Interviewer: The target is a VapC toxin family PIN domain ribonuclease from Actinomycetota.

Its sequence is: MESKKIILDTSAILTYFEGEEGKKTVEEFLIESASHEIELFIPFSAAIEFYYINFNSQGEETANQRFAMLMSLPVEVLKSIDEPYMIQAGRLKASYPISFADALIAAYVYLENASLVHKDPEYLTLENEINLITLPLKNKLT

The starting minibinder is: NSSRTPGQELASRFEPPVDILSLEDTESMLELLQAFEERNGPDPAVTEQIAVAERRIAELKRQQ

Computed backbone of the complex, before any changes:
């Protein structure tokens, strides 16, 4: 079987660290990556967002500790910003109602032909461009 | 990875940072290592890192 590529966005990373609903799904991807069954990635921009979110909520010491933990997980950080990447990130930002941060993440998903693990409804506008794995949100009352 | 087993690779990722991880993150590391062995069977490098994590957790709890 061909190796499957999975990309975690910032919300998926936070789901794991905060123990939110969907944590077990992210944990399974981590185990699959550690077992060499999939390729699991984090965009560089998601790592930056993870750092400042933790800095703002819990201070610099905690942000540094959690960043060290993030870098120890069985994931690979996507760092390349070449011309194809710049063009696709720009195209996605121009074509869909998404933030600049989301376009930076989505461009890697598109170019790697990966599936994006996320909790952000904004990505649903990209469902015809990229494969989406939406983590469970909190239950709504009906 | 050319010469490492998947378990050796996983265990090695935690060797440099273990002394700076929080209690909560060390507990998460332990859970991941245990889940790896449950899925893949015992691996000596993972088993040793589990013991390292357990000792570190005990140390951090004494510091609380």
């Amino acid at each position: 079987m061909e190796s499957k590529k999975i990309i975690l966005d910032t919300s998926a990373i936070l789901t794991y660290f905060e123990g939110e609903e969907g944590k077990k799904t992210v944990e399974e991807f981590l185990i699959e990556s550690a077992s060499h069954e999939i390729e699991l990635f984090i965009p560089f921009s998601a790592a930056i967002e993870f750092y400042y979110i933790n800095f703002n909520s819990q201070g610099e010491e905690t942000a540094n500790q959690r960043f060290a933990m993030l870098m120890s997980l069985p994931v690979e950080v996507l760092k390349s910003i070449d011309e194809p990447y710049m063009i696709q990130a720009g195209r996605l930002k121009a074509s869909y109602p998404i933030s600049f941060a989301d376009a930076l993440i989505a461009a890697y998903v598109y170019l790697e032909n990966a599936s994006l693990v996320h909790k952000d409804p904004e990505y649903l506008t990209l469902e015809n461009e990229i494969n989406l794995i939406t983590l469970p949100l909190k239950n709504k009352l009906t | 990875n050319s010469s490492r087993t998947p378990g050796q690779e996983l265990a090695s990722r935690f060797e440099p940072p273990v002394d700076i991880l929080s209690l909560e993150d060390t507990e998460s590391m332990l859970e991941l290592l245990q889940a790896f062995e449950e899925r893949n069977g015992p691996d000596p490098a993972v088993t040793e890192q589990i013991a390292v994590a357990e000792r570190r957790i005990a140390e951090l709890k004494r510091q609380q």

Designer: The structures and binding effects we discuss, however plausible, are computed predictions rather than measurements.

Interviewer: Were the binder to carry p.Pro17Val, how would it fare against the starting design?

Designer: It is predicted to bind better and becomes the current lead. Proline in the binder's first helix only grazes target Ser72, while valine also reaches Ala68. Binder Phe14 gains packing against target Leu73, though some contacts elsewhere go. Removing proline may let the helix settle differently.

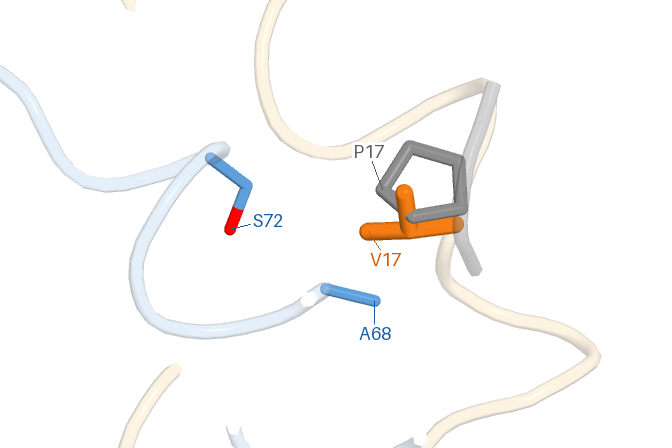
The change p.Pro17Val beside target Ala68 and Ser72, with the old side chain gray, the new one orange and target residues blue. These views use one predicted model apiece and draw its polar contacts as dashes; the discussion ignores those that don't recur across predictions.

Interviewer: How would you classify p.Glu24Gln + p.Thr47Ser + p.Gln49Ser: enhancing, neutral or detrimental?

Designer: Neutral in the predictions, so the current lead stays. Position 24, in the binder's second helix, trades a salt bridge with target Arg66 for a hydrogen bond to the target's Phe17 backbone, perhaps an even exchange. The other positions, in the third helix, make no lasting target contact.

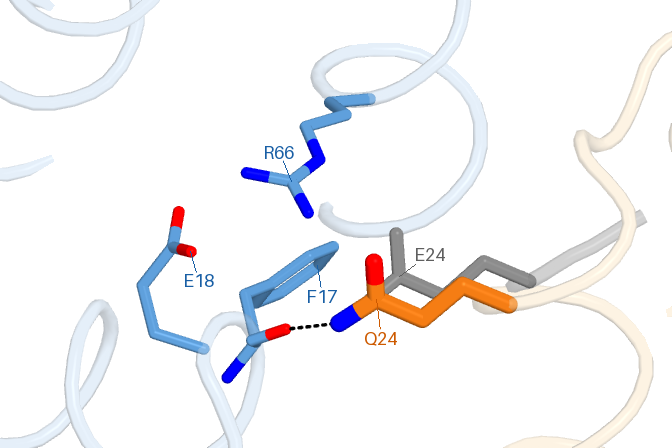
The change p.Glu24Gln beside target Phe17, Glu18 and Arg66.

Interviewer: Is p.Val17Trp + p.Glu31Trp + p.Ala35Leu better, worse or the same as the current lead?

Designer: Worse, as modelled. Binder Trp17 lies against target Ala68, Met71 and Ser72, but binder Phe14 loses its packing with target Met69 and Ser72, suggesting crowding. In the second helix, Trp31 forfeits salt bridges to target Lys23 and Lys24, while position 35 still meets target Ile31.

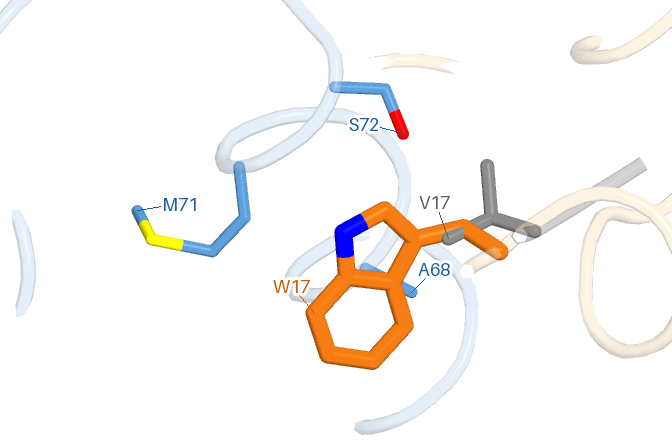
The change p.Val17Trp beside target Ala68, Met71 and Ser72.

Interviewer: Does p.Arg13His + p.Asp25Glu + p.Arg39Tyr strengthen the binder's hold?

Designer: No, predicted binding weakens. Arg13, in the binder's first helix, spans target Ser72, Leu73 and Pro74, whereas histidine reaches only Ser72. In the second helix, Glu25 broadens its contacts, and Tyr39 exchanges salt bridges to target Glu28 and Glu37 for packing and a hydrogen bond with Glu37. Losing either arginine could be responsible.

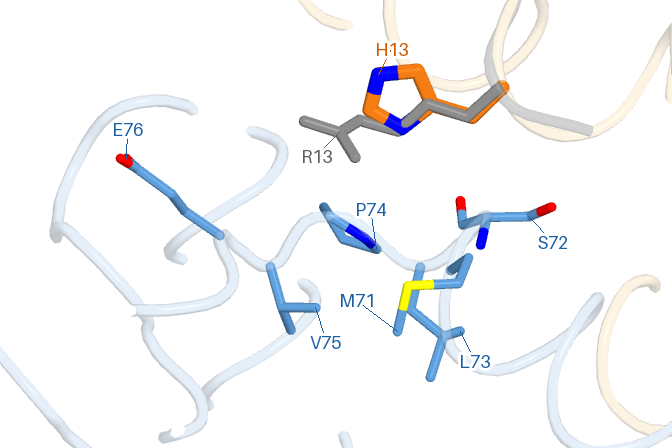
The change p.Arg13His beside target residues Met71 through Glu76.

Interviewer: Does p.Glu24Lys + p.Ser28Thr disrupt association with the target?

Designer: No, association is predicted to improve, and both changes join the current lead. Binder Lys24 forms a salt bridge with target Glu18, although the former partner, Arg66, is now a nearby like charge. One turn along, Thr28 rests against target Tyr16 and Met69, which serine only brushes. The new charge pairing, threonine's extra methyl group or both may help.

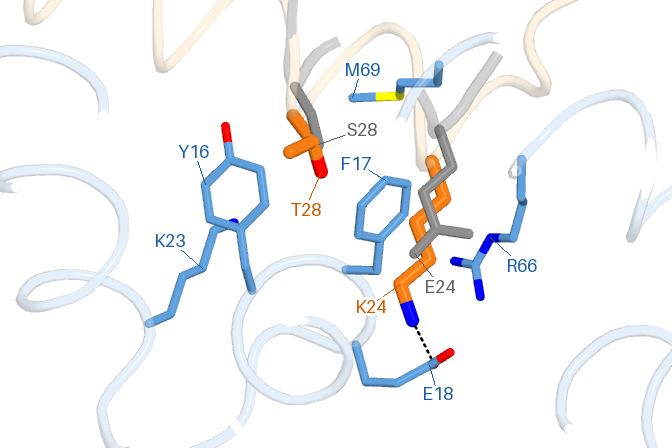
The changes p.Glu24Lys + p.Ser28Thr beside target Tyr16, Glu18, Arg66 and Met69.

Interviewer: Does p.Asp25Ser + p.Leu32Lys raise, lower or preserve binding?

Designer: It lowers predicted binding sharply, and the binder cannot be placed reliably. In the current lead, binder Asp25 pairs with target Arg66, and binder Leu32 sits against target Ile31. Removing a salt bridge while putting charge into a hydrophobic contact could explain it.

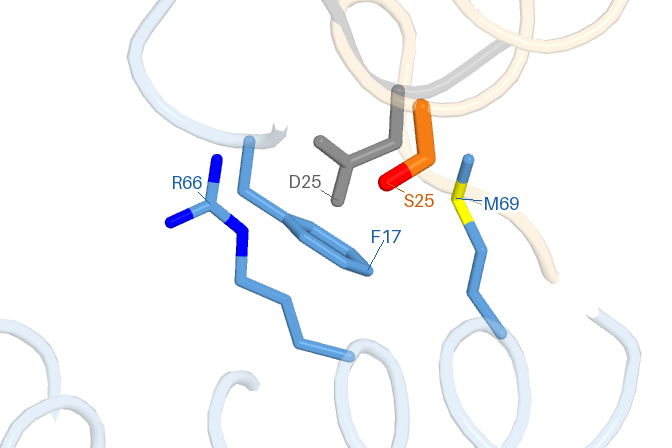
The change p.Asp25Ser, overlaid on the current lead's pose, beside target Phe17, Arg66 and Met69.

Interviewer: How would the binder fare with p.Glu31Ser?

Designer: On par with the current lead, by prediction, so it is not kept. Binder Glu31 pairs with target Lys23 but sits near the negative target Glu27. Serine gives up the bridge and hydrogen bonds to Glu27, so the effects may cancel.

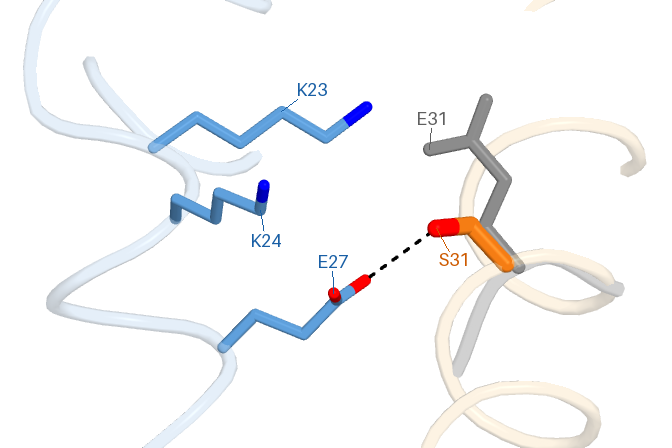
The change p.Glu31Ser beside target Lys23, Lys24 and Glu27.

Interviewer: Is p.Leu10Gly + p.Lys24Val + p.Phe36Pro enhancing, neutral or detrimental?

Designer: Strongly detrimental in the predictions, with no dependable bound arrangement. In the current lead, binder Leu10 and Phe36 meet target Ala34 from separate helices, and binder Lys24 pairs with target Glu18. Those side chains all go, and glycine and proline may also destabilize the helices.

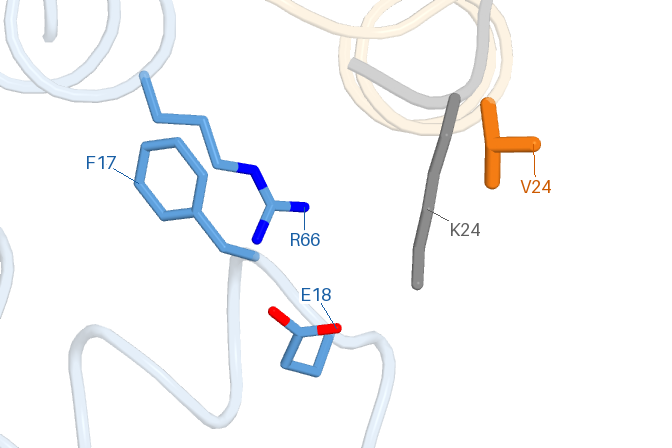
The change p.Lys24Val, overlaid on the current lead's pose, beside target Phe17, Glu18 and Arg66.

Interviewer: Is p.Val17Ala + p.Leu32Arg + p.Phe36Leu better, worse or the same?

Designer: Far worse, as computed, and its placement is uncertain. The replaced binder residues cover target Ala68, Ile31 and Ala34, respectively. Charge at position 32 is again a suspect, but the smaller side chains at 17 and 36 could also cost packing.

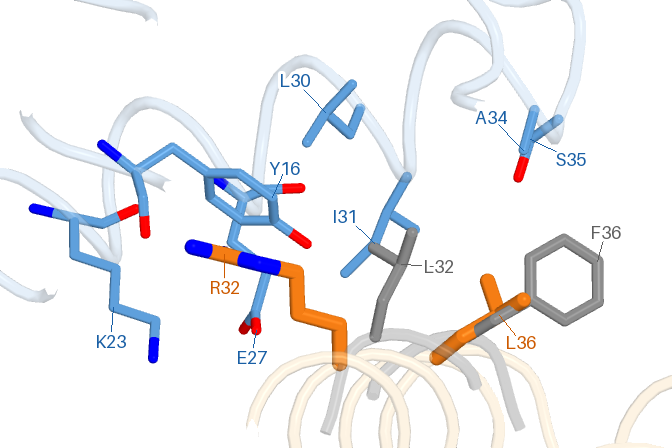
The changes p.Leu32Arg + p.Phe36Leu, overlaid on the current lead's pose, beside target Leu30, Ile31 and Ala34.

Interviewer: Does p.Leu10Gln + p.Leu21Met + p.Lys24Arg strengthen the hold?

Designer: No, modelled binding is much weaker. Binder Gln10 only skims target Ala34 and Pro74, a nonpolar patch that probably suits leucine better. Binder Arg24 lacks lysine's salt bridge to target Glu18, and binder Arg13 loses hydrogen bonds to target Ser72 and Leu73. Met21, in the binder's loop, keeps the contact with target Met69.

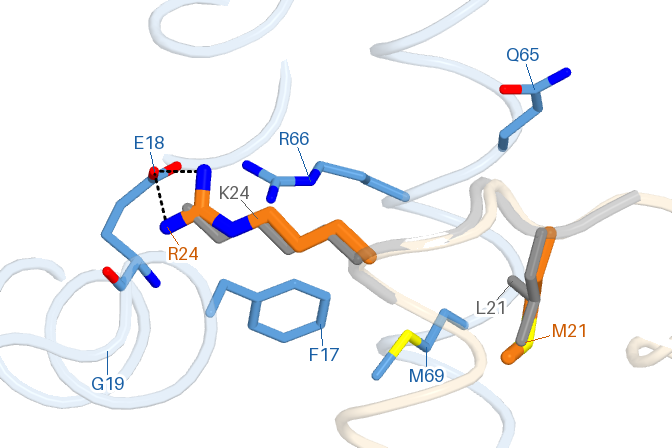
The changes p.Leu21Met + p.Lys24Arg beside target Glu18, Arg66 and Met69.

Interviewer: Does p.Thr28Leu + p.Ala35Lys + p.Asn40His disrupt association?

Designer: No, predicted association is about the same, and the current lead stays. Binder Leu28 keeps target Tyr16 and swaps Met69 for Phe17. Binder Lys35 still leans on target Ile31, while His40, also in the second helix, replaces a hydrogen bond to target Ser35 with packing. Gains and losses seem to balance.

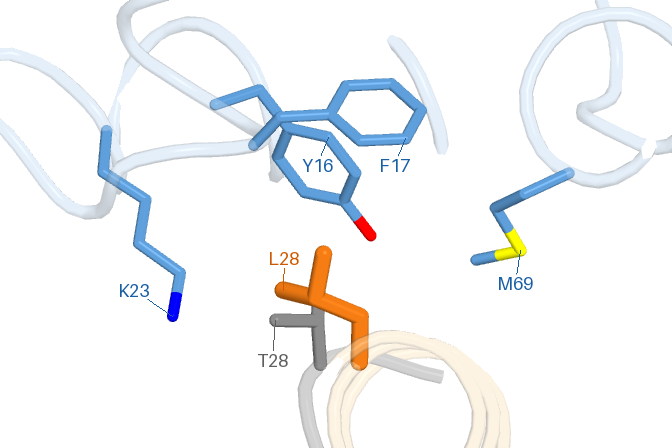
The change p.Thr28Leu beside target Tyr16, Phe17, Lys23 and Met69.

Interviewer: Does p.Ala35Leu alone raise, lower or preserve binding?

Designer: It preserves predicted binding and is not adopted. Either side chain contacts target Ile31, so extra bulk apparently adds little. This points toward the tryptophans as the trouble in the third round.

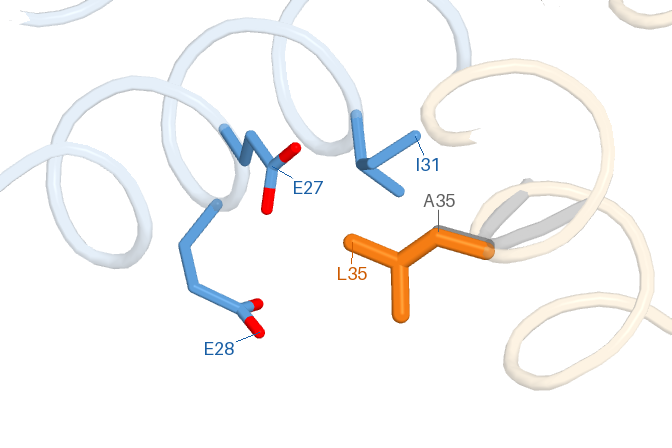
The change p.Ala35Leu beside target Glu27, Glu28 and Ile31.

Interviewer: Were the binder to carry p.Val18Ala + p.Ala35Gly + p.Arg39His, how would it fare?

Designer: It is expected to bind better and becomes the current lead. Binder His39 stays against target Ile31 and replaces the salt bridge to Glu37 with packing and a hydrogen bond. Binder Gly35 hardly reaches target Ile31, binder Leu32 gains target Leu30, and position 18, in the first helix, has no persistent contact. These shifts don't reveal which change helps.

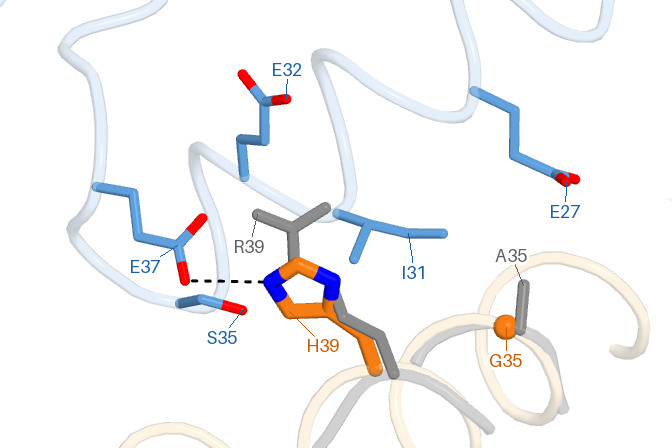
The changes p.Ala35Gly + p.Arg39His beside target Ile31, Ser35 and Glu37.

Interviewer: How would you classify p.Arg13Tyr + p.Glu31Tyr + p.Asn40Asp?

Designer: Detrimental to predicted affinity. Binder Tyr13 retains only packing against target Ser72, without arginine's hydrogen bonds, and binder Tyr31 loses the bridge to target Lys23. Binder Asp40 still bonds to target Ser35 but brings negative charge near Glu37. Any of these could contribute.

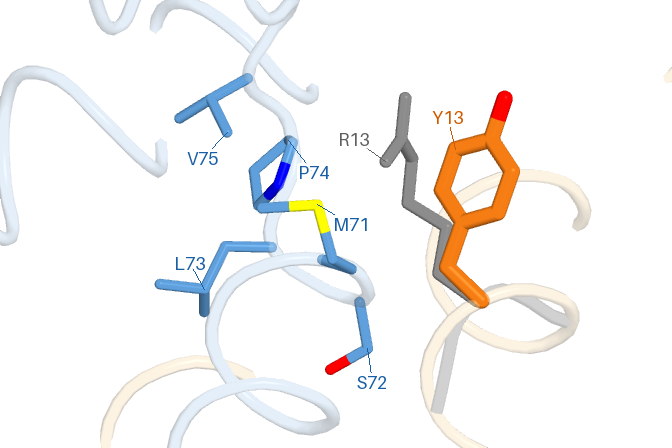
The change p.Arg13Tyr beside target residues Met71 through Val75.

Interviewer: Is p.Glu31Arg better, worse or the same as the current lead?

Designer: About the same, as modelled, so it is set aside. Arginine loses the bridge to target Lys23 and only grazes Glu27, but removes the like-charge pairing there. As with serine, relief from repulsion may offset the lost attraction.

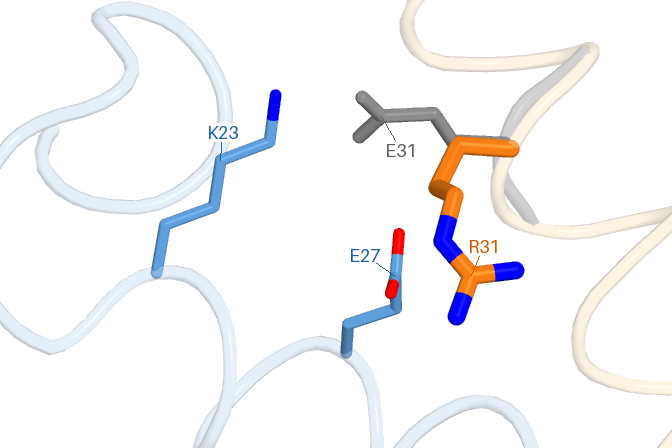
The change p.Glu31Arg beside target Lys23 and Glu27.

Interviewer: Does p.Pro6Leu + p.Ile20Leu + p.Asp25Pro strengthen the hold?

Designer: No, computed binding weakens. Leu6, in the binder's first helix, touches target Ser35 as well as His36, but Leu20, in its loop, loosens against target Gln65. Binder Pro25 loses the bridge to target Arg66 and most contact with Met69, and may strain the second helix.

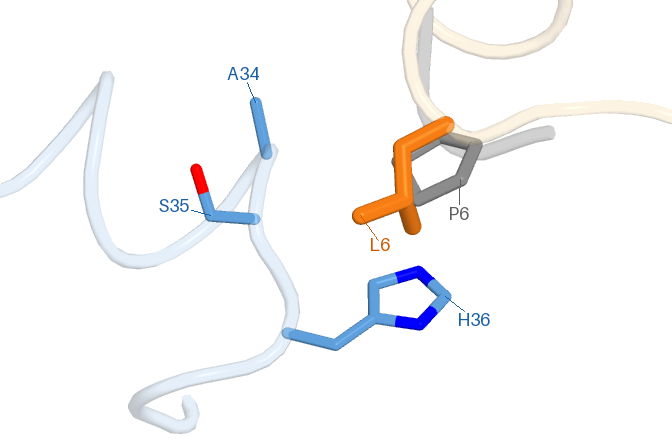
The change p.Pro6Leu beside target Ala34, Ser35 and His36.

Interviewer: Does p.Leu10Asn + p.Arg13Gly + p.Lys24Met disrupt association?

Designer: Yes, severely in the predictions, which give no trustworthy complex. The binder loses the leucine against target Ala34 and Pro74, the arginine along target Ser72 to Pro74, and the charge facing target Glu18. That probably removes too much support at once.

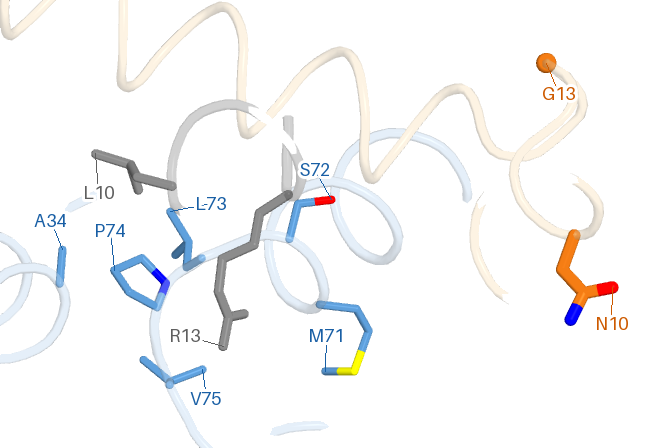
The changes p.Leu10Asn + p.Arg13Gly, overlaid on the current lead's pose, beside target Ala34, Ser72, Leu73 and Pro74.

Interviewer: Does p.Arg13Ile + p.Phe36Asn raise, lower or preserve binding?

Designer: It greatly lowers predicted binding. Binder Ile13 keeps arginine's packing partners, but its side chain cannot hydrogen bond to the target's Leu73 backbone. Binder Asn36 leaves target Ala34, and binder Pro6 and Glu9 lose target His36. Losing the aromatic ring may matter, though this round doesn't isolate it.

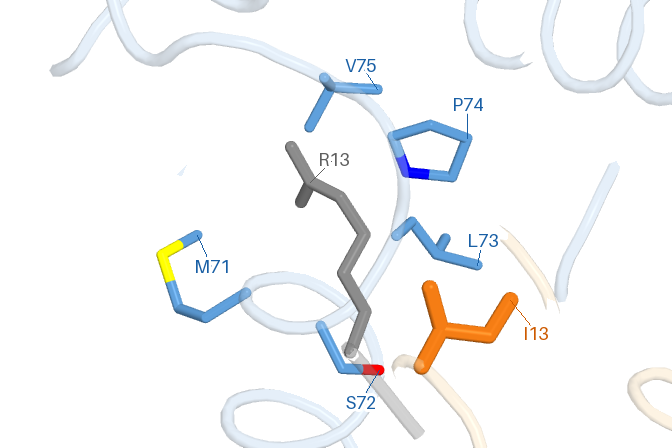
The change p.Arg13Ile beside target residues Met71 through Val75.

Interviewer: Which design comes out best overall?

Designer: The one carrying p.Pro17Val + p.Val18Ala + p.Glu24Lys + p.Ser28Thr + p.Ala35Gly + p.Arg39His. It is predicted to bind far better than the start, with a confidently modelled interface.

Its sequence is: NSSRTPGQELASRFEPVADILSLKDTETMLELLQGFEEHNGPDPAVTEQIAVAERRIAELKRQQ

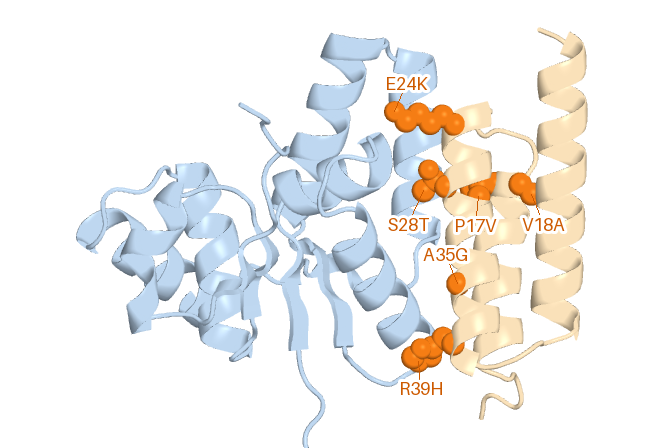
The whole final complex, with the target pale blue, the binder pale orange and side chains that differ from the start as orange spheres.

Interviewer: What does this target want from a binder?

Designer: The predictions favor hydrophobic side chains, binder Leu10, Leu32 and Phe36, over the patch formed by target Leu30, Ile31, Ala34 and Pro74. They favor binder Arg13, which both lies along target Ser72 to Pro74 and bonds to the backbone there. They also favor matched charges, with binder Lys24 facing target Glu18 and binder Asp25 facing target Arg66.

Valine at binder position 17 is the only improvement seen in isolation. Support for the rest, including binder Thr28 against target Tyr16 and Met69 and binder His39 beside target Glu37, comes from combined changes. Binder positions 31 and 35 tolerate some variety.

With that same caution, the predictions argue against polar or charged residues at binder positions 10, 32 and 36, replacing Arg13, large aromatics at 17 and 31, and new prolines in the second helix.